# Design review: a minibinder against chorismate lyase

The binder covers a patch of Microvirgula chorismate lyase formed by two helical stretches and their neighbouring loops and strand. Leucine, alanine and aromatic side chains share this surface with serines, threonines, arginines and a glutamate.

Target sequence: MTSLPDWQSAVPADCAYPDWLSEQGSLTARLLATGHAFAVELQALEATVPRADEAACLGIASDSVVLMRQVRLTLDGVAVIAARSLSADDGWRAVLDRGGRSLGYSLFGDDNDILRGPLEYATLSAGQALHPGDGPSLFARRSSFVRHGGRLLVQEVFLPALTGFLP

The starting design is a helical minibinder of 87 residues: MSMYLFAYRIFRQGMEPDEALFYVFKAYEGGRRPRGMSEEEWREFKRDVKEEAPDFKRMSFEEKREFFLRKMKKYHPEEYEEFMRRR

Here is the predicted structure of the unmutated complex.
Amino acid sequence: MTSLPDWQSAVPADCAYPDWLSEQGSLTARLLATGHAFAVELQALEATVPRADEAACLGIASDSVVLMRQVRLTLDGVAVIAARSLSADDGWRAVLDRGGRSLGYSLFGDDNDILRGPLEYATLSAGQALHPGDGPSLFARRSSFVRHGGRLLVQEVFLPALTGFLP
Amino acid sequence: MSMYLFAYRIFRQGMEPDEALFYVFKAYEGGRRPRGMSEEEWREFKRDVKEEAPDFKRMSFEEKREFFLRKMKKYHPEEYEEFMRRR
């Protein structure tokens, strides 16, 4: 059984890059500003059943079916962020169906109709949900977006390689 | 590199022109000088904004785009032509 992330409202005190983890604006713009070649690599786009913590955040039953989009954000071909996005809402389906295109730009044009919830943070140990496997603890964040009553959950894991690209 | 060439570089990496502009504007509004841009190049863009788009942050995307592309065409006409060919 995989343990679930312990989501908290405060940036973990031991995070060496709190300004990156708590970026309130565009994480993609921040990655682009590093000057490294940025890409979005689609890993999965599929129907799935959410984890209990995901279902609770989305306000849906734990046996609900959601559309799930998994991507890696890369700098110079090296994965630095793993992102998992979920929604049960048909309106959000069109946004997620853009595949490898960046999510931030996909939301552009409806900004006045979108309410973003607060960021929450977790420290992921190896073996926990969202952790990519073995290795050191990693930091993750999540937030939700509400548009026309439908909710999207976005979860981002900050991968070990990111530290080599920080200014 | 200038802010205009930063947008061009992002486009050359495979991003659509308007998507590249979207993220360049977000980086600028967040106060993020791109790596590889000198302090002088950053100040030059800030001067262009002050002189020709002084209410930049409150401008629509289309207004920001018009300002940016006019300057890009002026300073980097060959890159501008490539940037605009992708519709």

Its first helix and the following loop rest on target Leu32, Ala37 and Phe38, while its second helix spans both helical stretches, from target Thr28 and Ala29 to Tyr105 and Phe108. The next loop meets target Glu23, Arg30 and Ala33, and the fourth helix reaches target Phe108.

All structures and binding outcomes here are computed predictions, not measurements. Mutations always refer to the binder, and each design is compared with the working design, the best one so far.

## 1. A27G and R35K

This variant is predicted to bind more strongly than the starting design. Binder position 27, in the second helix, only grazes target Ala29 as either alanine or glycine. In the following loop, Lys35 keeps the arginine's backbone hydrogen bond to target Ala33 and its packing against Thr34. These unchanged contacts do not explain the gain, and neither mutation can be credited alone. Both enter the working design.

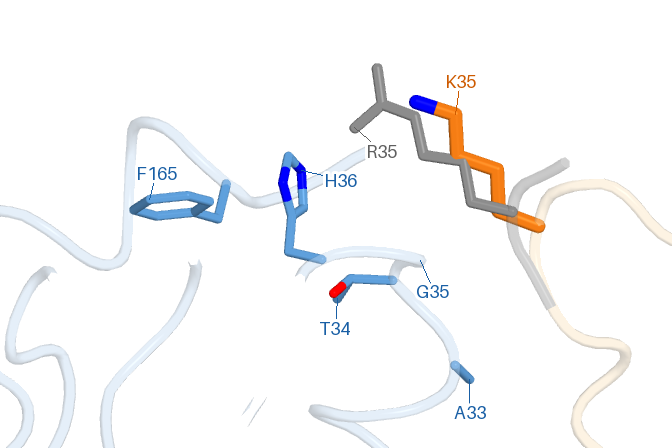
R35K beside target Ala33, Thr34 and Gly35, with the old side chain gray, the new one orange and target residues blue. Dashes in these pictures mark polar contacts in a single prediction; the discussion ignores those that don't recur across predictions.

## 2. M15A and K35R

In this variant, the modelled interaction is greatly weakened. Binder Met15, in the loop after the first helix, lies against target Leu32 and Phe38 in the working design, but the variant cannot be placed reliably. Since K35R only restores the starting residue, lost hydrophobic contact at position 15 is the likelier cause, though the pair does not isolate it.

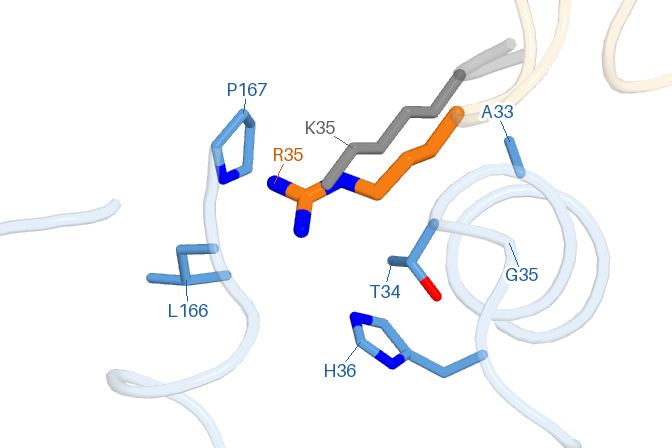
K35R near target Ala33, Thr34, Gly35 and His36.

## 3. Y23S

Y23S likely disfavors complex formation by a wide margin. Binder Tyr23, in the second helix, contacts target Thr28, Ala29, Leu32, Ser102 and Tyr105, and hydrogen bonds to Ser102 and the Tyr105 backbone. Serine only brushes the first three. Binder Glu19 also loses its hydrogen bond to target Ser102, although binder Glu16 gains a salt bridge to target Arg101. A hydroxyl without the ring appears too short to link the two stretches.

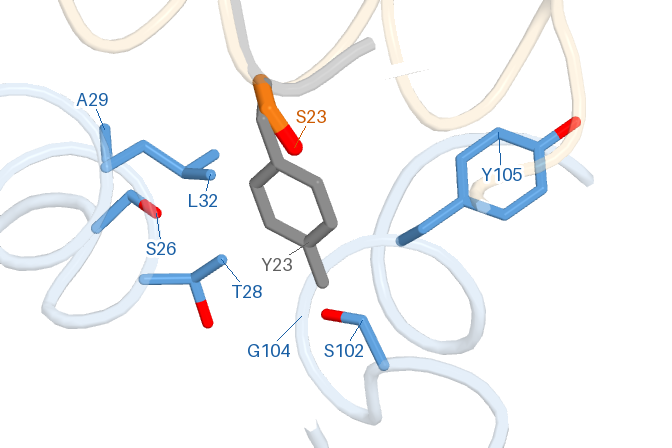
Y23S among target Thr28, Ala29, Leu32, Ser102 and Tyr105.

## 4. E44R

The model suggests that E44R leaves recognition of the target about the same. Binder position 44, in the third helix, makes no lasting target contact with either charge, which probably explains the tolerance. Binder Arg9 loses its contact with target Gly35 at no evident cost. The working design keeps Glu44.

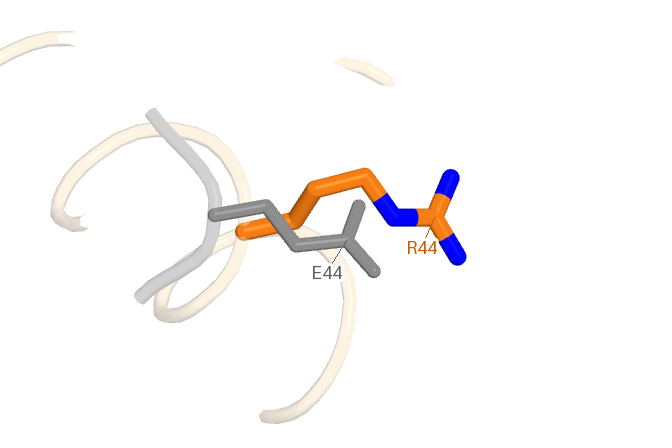
E44R, with no target residue close enough to draw.

## 5. I10L and F61R

With I10L and F61R, predicted binding gets much worse. Binder Ile10 in the first helix sits on target Leu32, and binder Phe61 in the fourth on target Phe108. The variant has no dependable bound arrangement. Placing a charge against an aromatic ring may be costly, but so may altered branching at position 10. Neither mutation is kept.

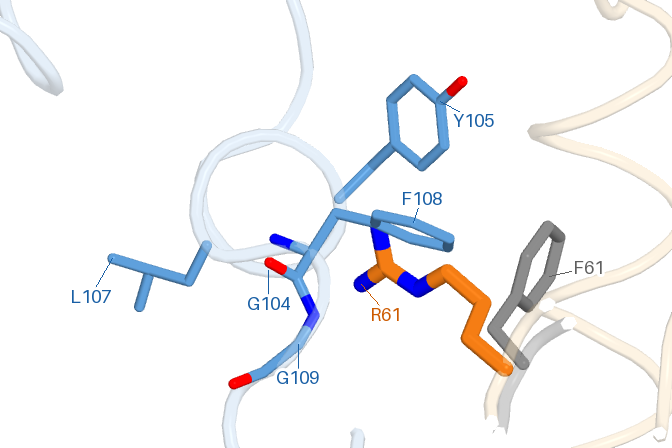
F61R overlaid on the earlier design's pose, near target Tyr105, Leu107 and Phe108.

## 6. E19R and R32P

This variant is expected to bind far less strongly than the working design, and its position on the target is uncertain. Before mutation, binder Glu19 in the second helix hydrogen bonds to target Ser102 and leans on Tyr105, while binder loop residue Arg32 lies along target Arg30 and Ala33. Charge reversal could disrupt the first site, and proline could distort the loop at the second. The two effects cannot be separated.

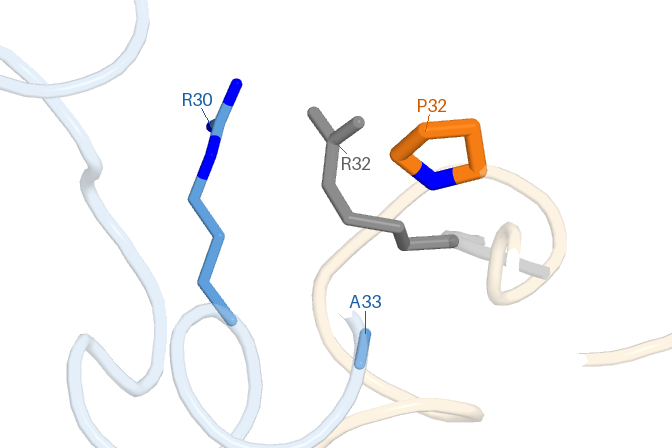
R32P overlaid on the earlier design's pose, beside target Arg30 and Ala33.

## 7. Q13L and Y23W

Here the computed interaction is sharply weakened, leaving no trustworthy placement. Q13L alters a first-helix contact with target Ala37, and Y23W replaces the tyrosine that links the target's two stretches. Tryptophan is bulkier and lacks the hydroxyl, so an aromatic ring alone may not suffice, although Q13L could share the blame.

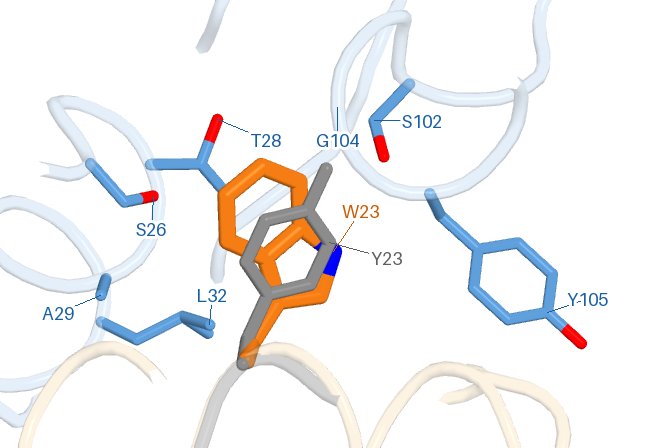
Y23W overlaid on the earlier design's pose, among target Thr28, Leu32, Ser102 and Tyr105.

## 8. Y23D and F61L

Together these mutations likely disfavor complex formation heavily, and the model settles on no clear complex. Aspartate would put a short, charged group where binder Tyr23 meets target Leu32 and Tyr105, while leucine removes the ring facing target Phe108. The result fits a need for tyrosine at position 23, though only Y23S tests that position alone.

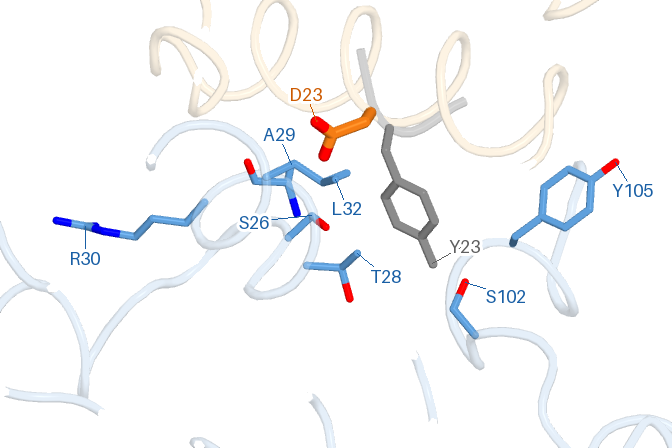
Y23D overlaid on the earlier design's pose, among target Ala29, Leu32, Ser102 and Tyr105.

## 9. M1S

The model suggests that M1S severely hinders recognition of the target. Met1, at the binder's amino terminus, has no persistent target contact, yet the variant cannot be positioned with confidence. The contacts do not explain this result. Met1 stays.

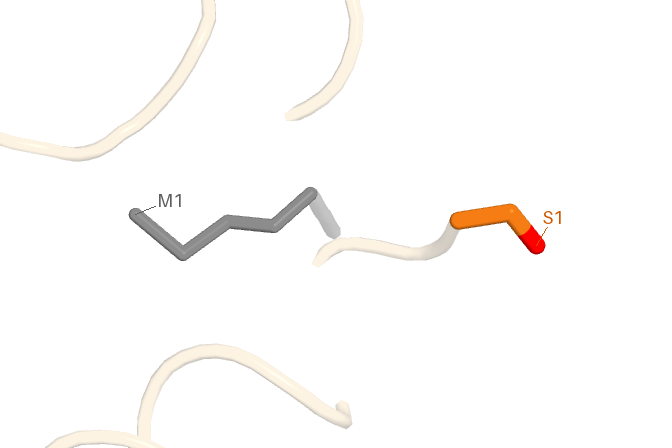
M1S overlaid on the earlier design's pose, with no target residue close enough to draw.

## 10. G27I

With G27I, predicted binding gets better. Binder Gly27 hardly reaches target Ala29, whereas isoleucine rests on both Ala29 and Ala33. These small alanines plausibly leave room for a larger hydrophobic partner. Elsewhere, binder Glu16 gains its salt bridge to target Arg101, and binder Lys26 loses contact with target Ser26. Ile27 joins Lys35 in the working design.

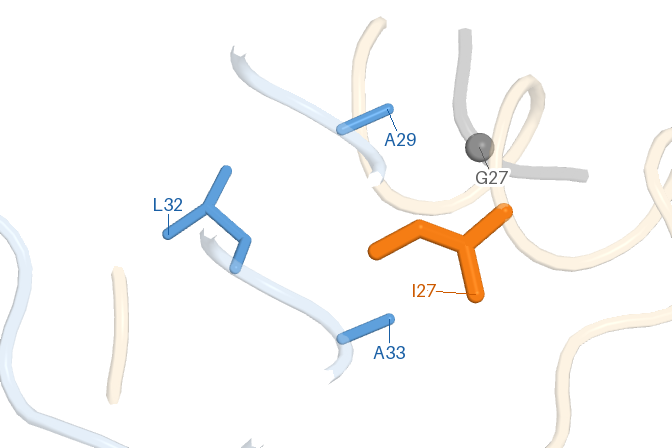
G27I facing target Ala29, Leu32 and Ala33.

## 11. Q13K and E16S

This variant is predicted to bind less strongly than the working design. Binder Gln13 sits against target Ala37, which lysine only skims. Binder loop residue Glu16 packs and forms a salt bridge with target Arg101, whereas serine makes only glancing contact with Arg101 and Tyr105. The lost charge pair is a plausible cause, but either mutation may contribute.

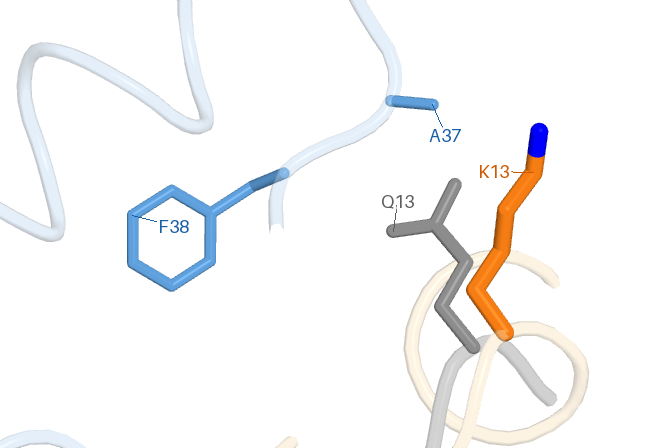
Q13K beside target Ala37 and Phe38.

## 12. E16K

In the E16K variant, the modelled interaction is much weaker. The salt bridge from binder Glu16 to target Arg101 gives way to two positive charges close together. Repulsion would explain why this loss exceeds that of the design carrying neutral Ser16. The working design keeps Glu16.

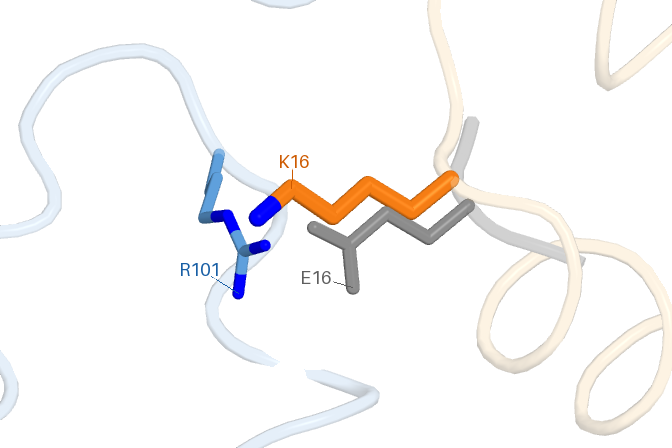
E16K beside target Arg101.

## 13. I10K and R32F

I10K with R32F likely disfavors complex formation. Binder Lys10 retains the contact with target Leu32 and adds a hydrogen bond to the backbone of target His36. Binder Phe32 lies on target Ala29 and Arg30, removing the like-charge pairing with Arg30 but also the salt bridge to target Glu23. The cost may come from that lost polar contact, from a charge beside Leu32, or from both.

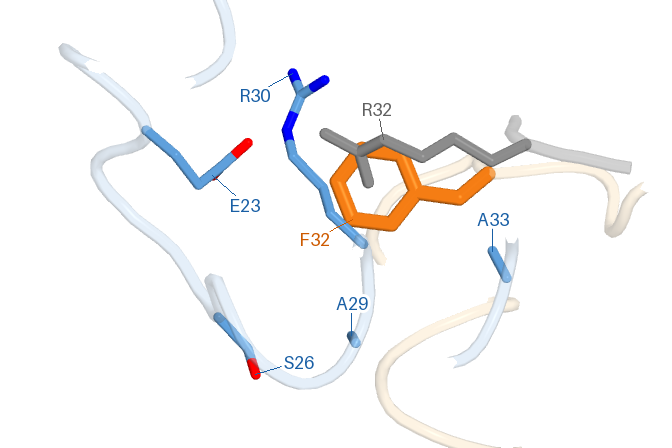
R32F near target Glu23, Ala29, Arg30 and Ala33.

## 14. F22T and F61H

The model suggests that this pair greatly hinders recognition, and it gives no reliable bound structure. Binder Phe22, in the second helix, covers target Gly104, Tyr105 and Phe108, a surface threonine is probably too small to span. Binder Phe61 only grazes target Asp110 in the current working design, which points toward F22T without isolating it.

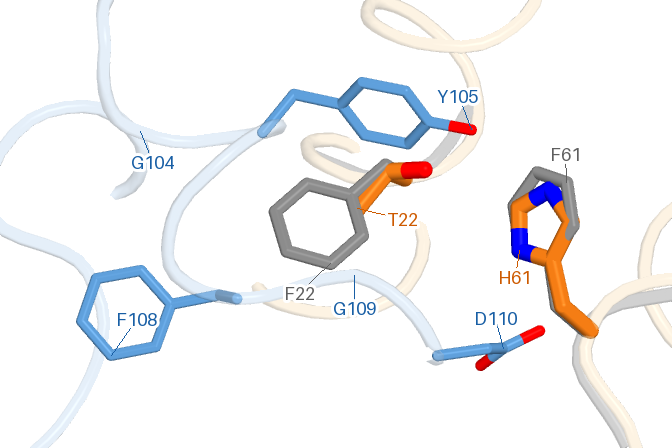
F22T and F61H overlaid on the earlier design's pose, near target Gly104, Tyr105, Phe108 and Asp110.

## 15. E29R and R32Y

With E29R and R32Y, computed binding improves. Binder position 29, in the second helix, has no stable target contact before or after. Binder Tyr32 trades the arginine's salt bridge to target Glu23 for a hydrogen bond and nestles against target Glu23, Ala29 and Arg30. Binder Lys26 also regains target Ser26. Tyrosine plausibly avoids repulsion from Arg30 while keeping a polar link that phenylalanine cannot make, although E29R may contribute. Both mutations are kept.

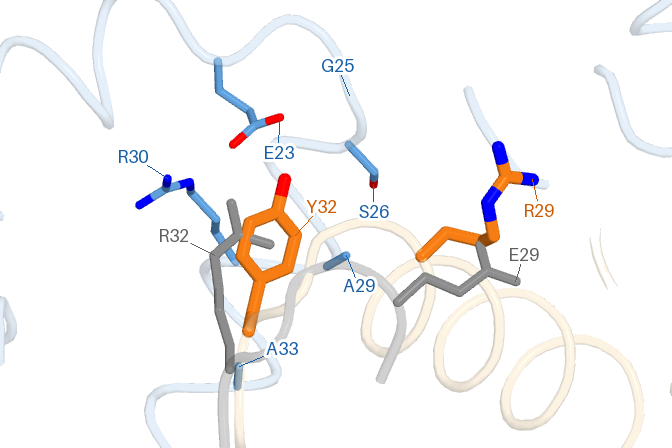
R32Y and E29R with target Glu23, Ser26, Ala29 and Arg30.

## The resulting design

Design 15 is the best overall: MSMYLFAYRIFRQGMEPDEALFYVFKIYRGGYRPKGMSEEEWREFKRDVKEEAPDFKRMSFEEKREFFLRKMKKYHPEEYEEFMRRR

It differs from the start by A27I, E29R, R32Y and R35K. Its predicted binding is far better, and its interface is modelled with confidence.

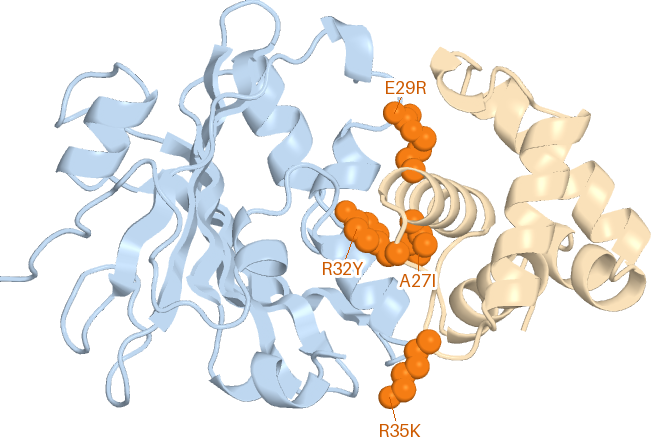
The whole final complex, with the target pale blue, the binder pale orange and side chains that differ from the start as orange spheres.

## What this target wants

The predictions favor an aromatic centre on the binder's second helix: Tyr23 reaching from target Leu32 to Ser102 and Tyr105, and probably Phe22 over target Tyr105 and Phe108. Single mutations also support a hydrophobic side chain such as isoleucine at binder position 27, facing target Ala29, and an acid at position 16, facing target Arg101.

Paired mutations give more tentative support to binder Tyr32 near target Glu23 and Arg30, binder Glu19 at target Ser102, and hydrophobic binder residues at positions 10 and 15 over target Leu32 and at 61 beside target Phe108.

The predictions argue against replacing binder Tyr23, placing a positive charge beside target Arg101 and, less certainly, shrinking the hydrophobic contacts. Changes outside the interface also need checking, since E44R is tolerated in the model and M1S is not.